Nanobody design against a Bacteroidaceae peptidase domain protein

The target was a peptidase S24/S26A/S26B/S26C domain-containing protein from Bacteroidaceae.

Target sequence: MLRIFSLHLWPEVSQHERMNKKIIPNEILFSEIRKIIASGKEAVFRVKGRSMLPFLKGDCDCVRLGPPTDIQVGDILLFESTPGHFILHRLVAIEGEIFVFMGDGNCYGREKCQRSHIIGKVNAVIRENGKEVDCNSASERWKARIWRWLLPVRRYLLAIRRRLYE

Starting nanobody, numbered sequentially along its chain: QVQLVESGGGLVQPGGSLRLSCAASGFTISNTYMGWYRQAPGKQRELVARFGGDGGTYYADSVKGRFTISGDNAKNTVYLQMNSLKPEDTAVYYCNALTYSALFIGILESYWGQGTQVTVSS

This is the structural model for those sequences.
Amino acid sequence: MLRIFSLHLWPEVSQHERMNKKIIPNEILFSEIRKIIASGKEAVFRVKGRSMLPFLKGDCDCVRLGPPTDIQVGDILLFESTPGHFILHRLVAIEGEIFVFMGDGNCYGREKCQRSHIIGKVNAVIRENGKEVDCNSASERWKARIWRWLLPVRRYLLAIRRRLYE
Amino acid sequence: QVQLVESGGGLVQPGGSLRLSCAASGFTISNTYMGWYRQAPGKQRELVARFGGDGGTYYADSVKGRFTISGDNAKNTVYLQMNSLKPEDTAVYYCNALTYSALFIGILESYWGQGTQVTVSS
């Protein structure tokens, strides 16, 4: 029998509440995130999916999301790509007034939005054990730059990762 | 109203010890994730110690074996015991709390104290 106390320490919906049997609509969830960010505070929440591997591990990592200030290529941003569709991906280019994104775990495809659709900027990744990785540090920015440079071989690198950790 | 008040900072010689306190009000520390950060002049704020999601504690490599985070639920206070202090530990130390959002379980809000100065100098 596994110890359970790690199941209660990060922001997840409890299995026994009235929301136990329902999925919270994205619009409501991200409306609350907007309120927190607009007040000048940081919001912490667990990430989902595999599109930001290897930098974010879905269902394991949380992000500390802050106001979207001083945006630079290489930042991880939360944005609304189309009405009601929210994405957390890496900024890979700024083309005039258009911001261009790609998931770290994706080998193809881009997303675009205007500045006004950017909700927040990831300042830190919080691992399940409590370790915090500063996304603005020189080492993390350099790792992200190398990963973008490796795009031509990324699918092979991600495939090797899956075999080693799956 | 969520408030975090740090105390216990001061001037100490290398090799000395200090215990920092973070008194919390407006929430119960047993229902939150508490941590200590520090910021030296001209540097970014860095995580020093935190209660982890797996029920354990995390310590930065630079302080492992020297610093200990603990809590007292009855006093609603978190402590950082700092032993074998080095000049490199000189910084403003901040308490951080992650509390649940009022409306949704899936989101935490981050709150900071005002900080307490620790100076390690001969």

All structures and binding effects described here were computed, and none was measured.

The first step made L98→Y and I105→P in the binder's CDR3, and computed binding went up. L98 had rested against target V44. Tyrosine kept that contact, reached target W10, R64 and I126, and hydrogen-bonded to R64 and E132. P105 met target M19, where isoleucine had lacked a lasting partner, and the binder repositioned. A ring tipped with a hydroxyl plausibly suited this mix of nonpolar and charged residues, though neither mutation was tested alone. Both entered the parent, the running best design.

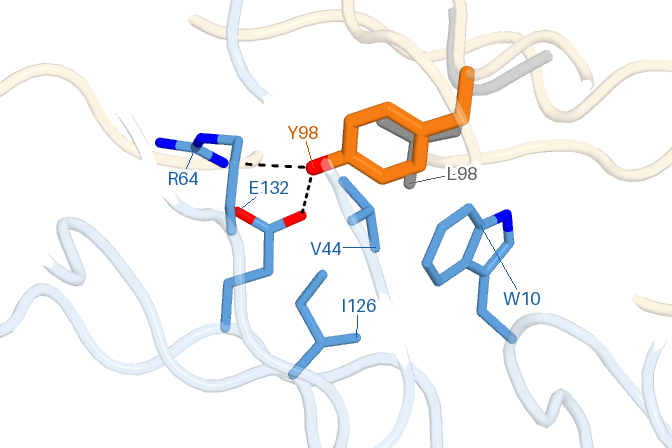
Binder L98→Y, with the old side chain gray, the new one orange, and target W10, V44, R64, I126 and E132 blue. The close-ups each come from a single predicted structure, whose polar contacts are dashed; the description keeps to bonds found in a majority of the models.

With L108→Y in CDR3, the design scored below the parent. Tyrosine preserved leucine's packing and backbone hydrogen bond with target V44 but lost target W10 as the binder moved. The larger, more polar ring may have fitted this hydrophobic spot less well. L108 stayed.

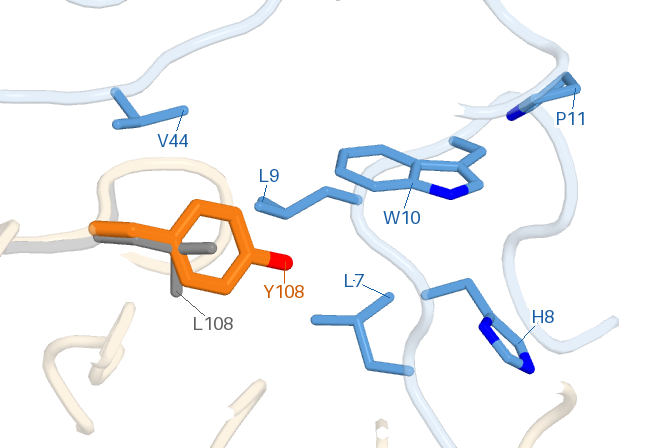
Binder L108→Y beside target L9, W10, P11 and V44.

Pairing Y58→H in CDR2 with L108→Y sent computed binding far down. Y58 had lain against target G130 and K131, which the smaller histidine only grazed. Y108 held the backbone bond to target V44 but exchanged packing against W10 and V44 for P11. Weakening two separate patches probably compounded the loss, and neither mutation was kept.

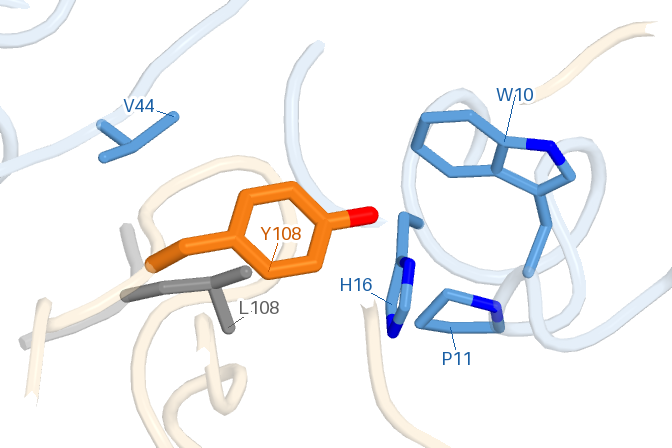
Binder L108→Y with target W10, P11, H16 and V44.

G56→N in CDR2 with Y98→E was expected to give a much weaker binder. Position 56 had no stable contact either way. Glutamate stayed against target V44 and formed a salt bridge with R64, but gave up W10, I126 and the hydrogen bond to E132. A charge pair apparently could not replace the ring's broad contact, particularly near the acidic target E132, although N56 may also have contributed. The parent stood.

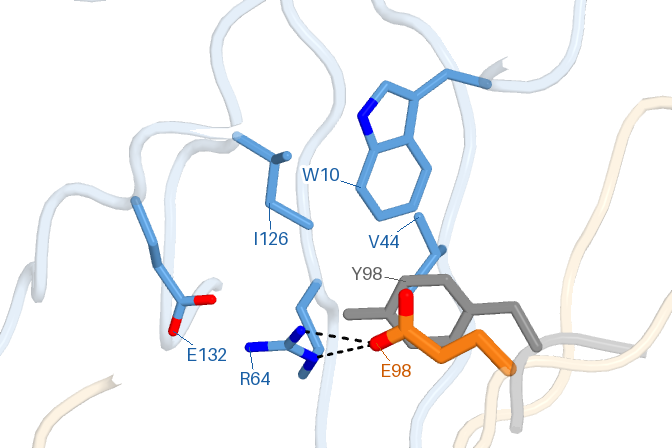
Binder Y98→E among target W10, V44, R64, I126 and E132.

The next step combined Y33→G in CDR1 with I107→T in CDR3 and scored far below the parent. Y33 had contacted target W10, while I107 had sat against L29, E32 and I33 on a target helix. The variant could not be placed reliably, so its contacts were unknown, and it was dropped. Removing a ring while making a hydrophobic contact smaller and more polar was a plausible cause.

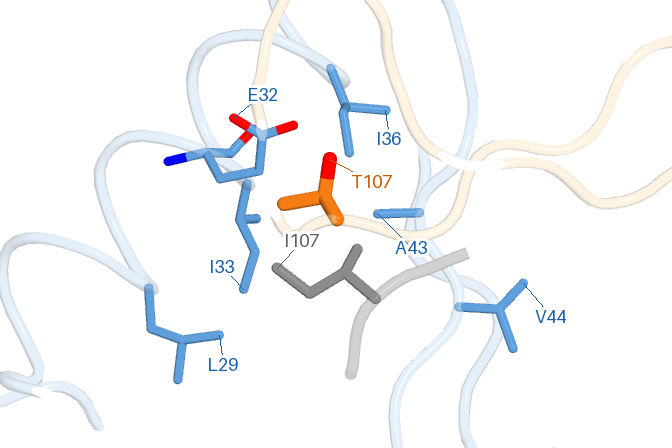
Binder I107→T, overlaid on the parent's pose, near target L29, E32, I33 and I36.

Computed binding fell steeply with G56→N and I107→W, and both were discarded. No dependable binding arrangement emerged. Tryptophan may have been too bulky for isoleucine's place against the target helix, just as threonine may have been too small and polar. Asparagine could also have disturbed CDR2, so the cause remained unresolved.

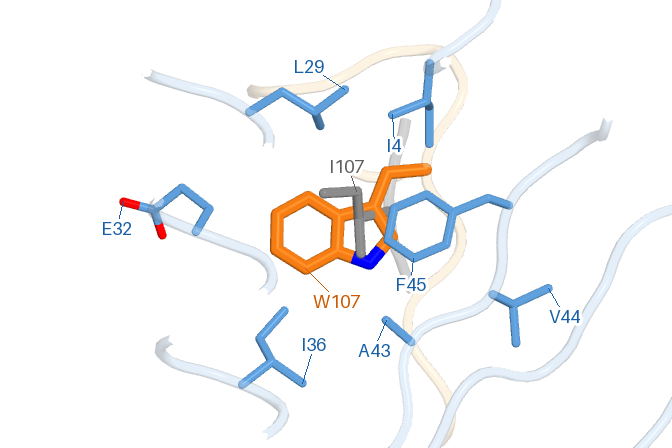
Binder I107→W with target L29, E32, I36, V44 and F45.

G56→S alone scored above the parent and was carried forward. Glycine had made no lasting contact, whereas serine brushed target S6 and the binder settled differently. So light a touch did not fully explain the gain; serine may also have restrained the loop.

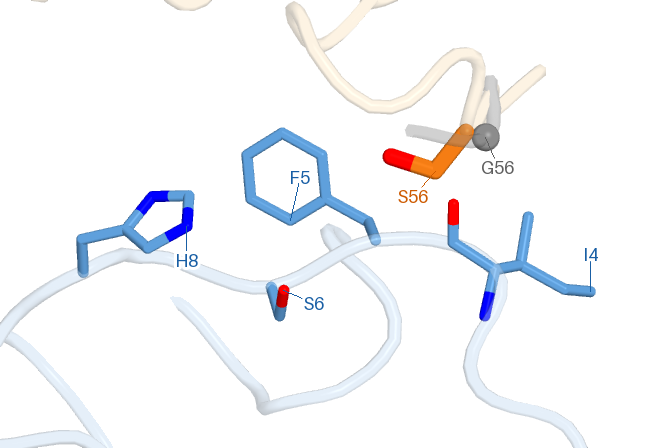
Binder G56→S beside target I4, F5, S6 and H8.

Three CDR3 mutations, T99→V, S101→Y and L103→Y, together raised computed binding. S101 had only skimmed target E32, but Y101 hydrogen-bonded to it and lay against E32 and I36. Position 99 remained without a partner, and position 103 lost its faint contact with E32. Elsewhere, binder Y58, Y100 and P105 gained contacts with target F5, L9 and W10, respectively. Y101 seemed suited to a helix face with both acidic and aliphatic residues, but its share was not isolated. All three joined the parent.

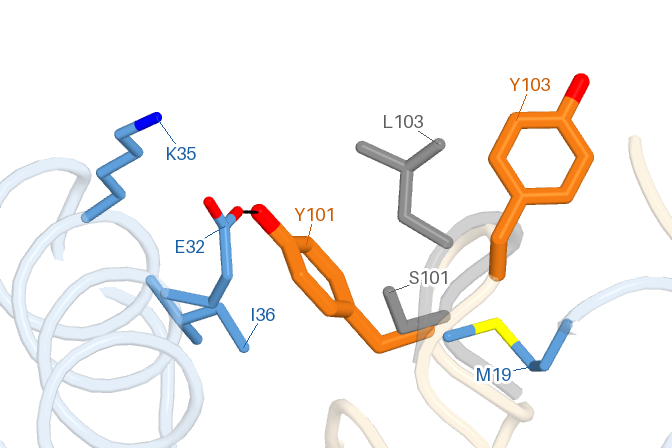
Binder S101→Y and L103→Y with target M19, E32, K35 and I36.

A variant carrying Y100→F and P105→I was expected to be a weaker binder. Lacking the hydroxyl, F100 lost the hydrogen bond to the target H8 backbone, along with the contact with L9. I105 kept target I24 and traded W10 for I28 and L29, while neighbouring binder F104 came away from target I28 and E32. Either the missing bond or a reshaped loop could have been responsible. The parent was retained.

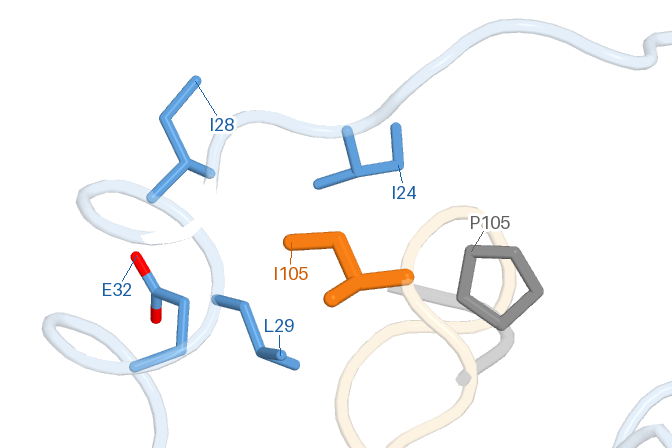
Binder P105→I, with the parent overlaid on the new pose, near target I24, I28, L29 and E32.

Y98→N, F104→Y and L108→Y brought computed binding down. The short asparagine kept only a slight touch on target V44, losing R64, I126 and E132. Y108 retained its backbone bond but no longer nestled against target L9 and V44. Y104 added target I24 to its existing contacts, apparently too little to compensate, and the set was dropped.

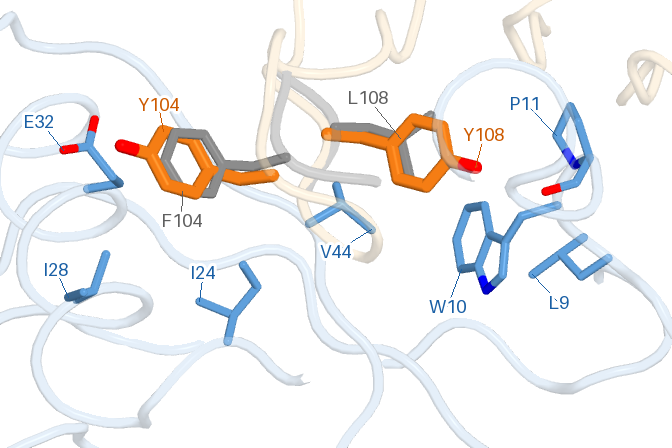
Binder L108→Y and F104→Y with target L9, W10, I24, I28, E32 and V44.

With Y98→E, F104→Y and L108→Y, the design scored far below the parent and was set aside. No trustworthy complex was predicted. Only position 98 differed from the preceding variant, suggesting that glutamate was tolerated less well than asparagine here, perhaps through repulsion from target E132 or the cost of burying a charge.

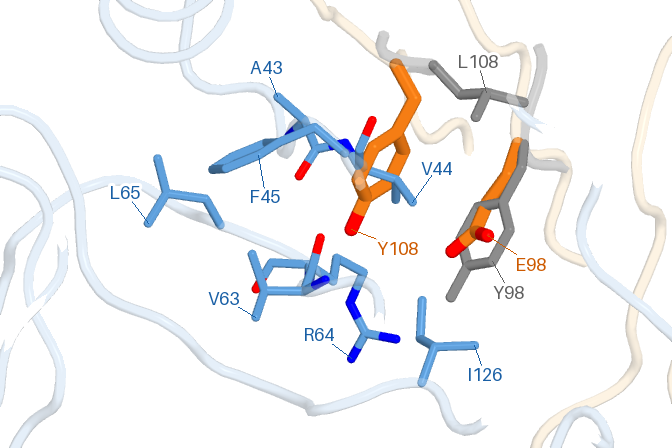
Binder L108→Y and Y98→E, overlaid on the parent's pose, near target V44, R64 and I126.

The single CDR3 mutation S110→R lowered computed binding. Serine had paired backbone to backbone with target E42, on a strand. Arginine replaced that bond with a salt bridge to E42, but brought its positive charge against target R64, which lost its hydrogen bond to binder Y37. Those costs probably outweighed the new attraction, and S110 remained.

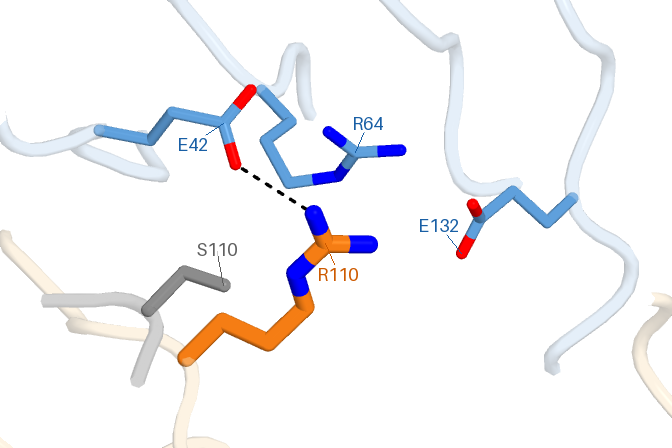
Binder S110→R beside target E42, R64 and E132.

Y33→D with L108→F produced what was expected to be a weaker binder. In this parent, Y33 had contacted target F5 and L7 and hydrogen-bonded to the H8 backbone; aspartate merely grazed L2. F108 kept target L9 and the backbone bond to V44, but swapped V44 packing for L2. A short acid likely suited the target's largely hydrophobic N-terminal stretch poorly, though the two effects were not separated. Neither mutation was adopted.

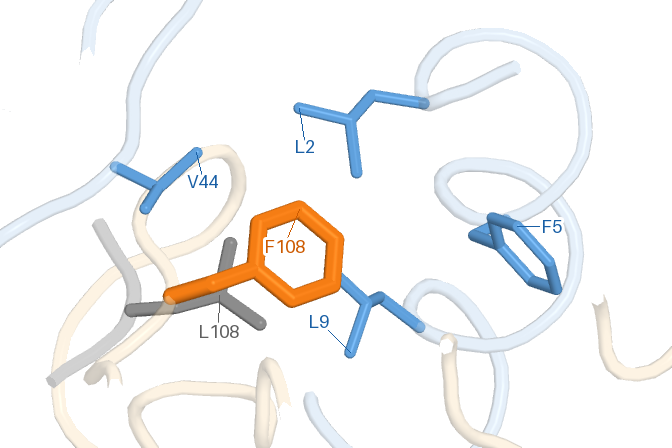
Binder L108→F with target L2, F5, L9 and V44.

After R50→N and D54→S in CDR2, together with S110→G, computed binding dropped sharply. R50 had touched target F5 and formed a salt bridge with E132, the D54 backbone had bonded to target R3, and S110 had paired with target E42. The variant's placement was too uncertain to show what survived. Losing the salt bridge and loosening the paired strand with glycine were possible causes. The parent stayed.

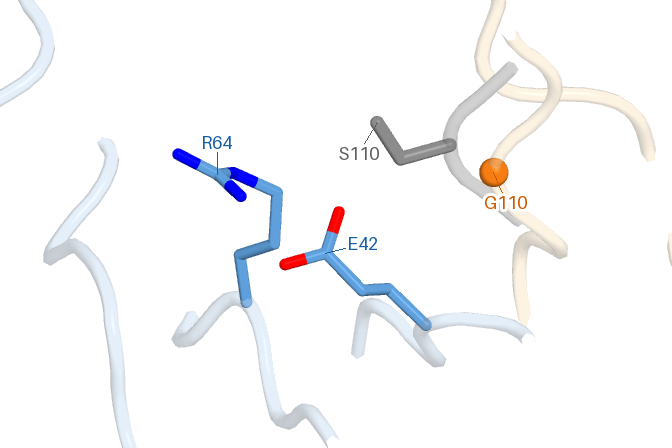
Binder S110→G near target E42 and R64.

Y59→M in CDR2 with Y101→R left computed binding about unchanged. Methionine lost only a marginal contact with target L2. R101 replaced tyrosine's hydrogen bond to target E32 with a salt bridge and still leaned on I36, so its long chain and charged tip seemed to do a similar job. The mutations were not carried forward.

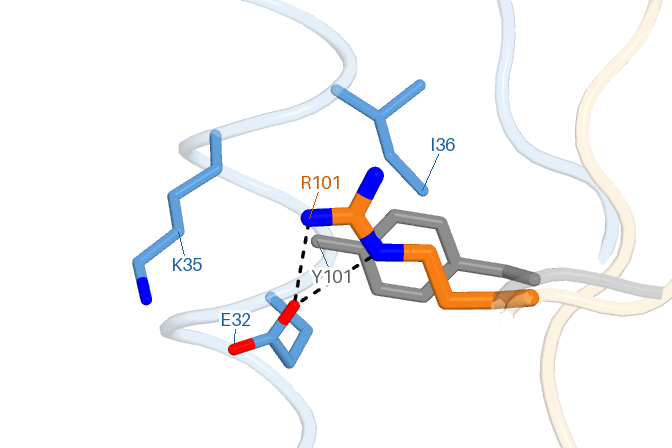
Binder Y101→R beside target E32, K35 and I36.

The best design overall carried G56→S, L98→Y, T99→V, S101→Y, L103→Y and I105→P. It was expected to be a much stronger binder than the starting nanobody, and its interface was predicted with confidence.

Final sequence: QVQLVESGGGLVQPGGSLRLSCAASGFTISNTYMGWYRQAPGKQRELVARFGGDGSTYYADSVKGRFTISGDNAKNTVYLQMNSLKPEDTAVYYCNAYVYYAYFPGILESYWGQGTQVTVSS

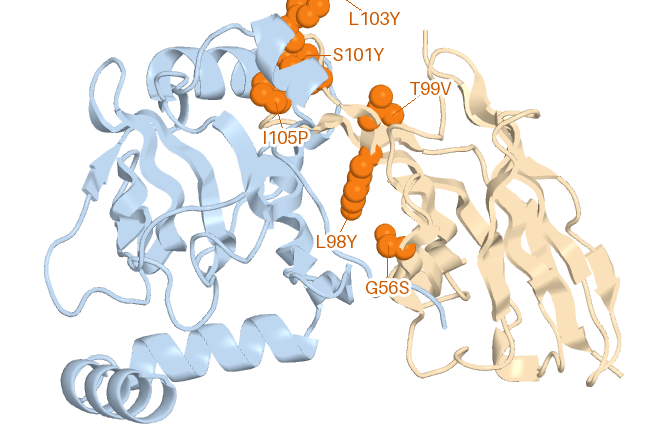
The final complex, with the target pale blue, the binder pale orange and side chains changed from the start as orange spheres.

The predictions favored a CDR3 that paired with target V44 and E42 through the backbones of binder L108 and S110, with Y98 spanning target V44, R64, I126 and E132. Along the target helix, they favored designs with hydrophobic F104 and medium-sized I107, proline at 105 nearby, and tyrosine or arginine at 101 to reach both target E32 and I36. Binder Y33, Y58 and Y100 supplied rings to the target's N-terminal stretch, alongside a small serine at 56, while binder Y37 and R50 offered a hydroxyl and a positive charge to target E132.

The clearest binder substitutions to avoid, each tested alone, were tyrosine at 108 and arginine at 110. The predictions also disfavored designs that removed the tyrosines at 33, 58, 98 or 100, resized I107, placed asparagine at 56 or gave up R50, though that evidence came from combined mutations. No variant that traded existing packing or a backbone bond for a salt bridge at the mutated position raised computed binding.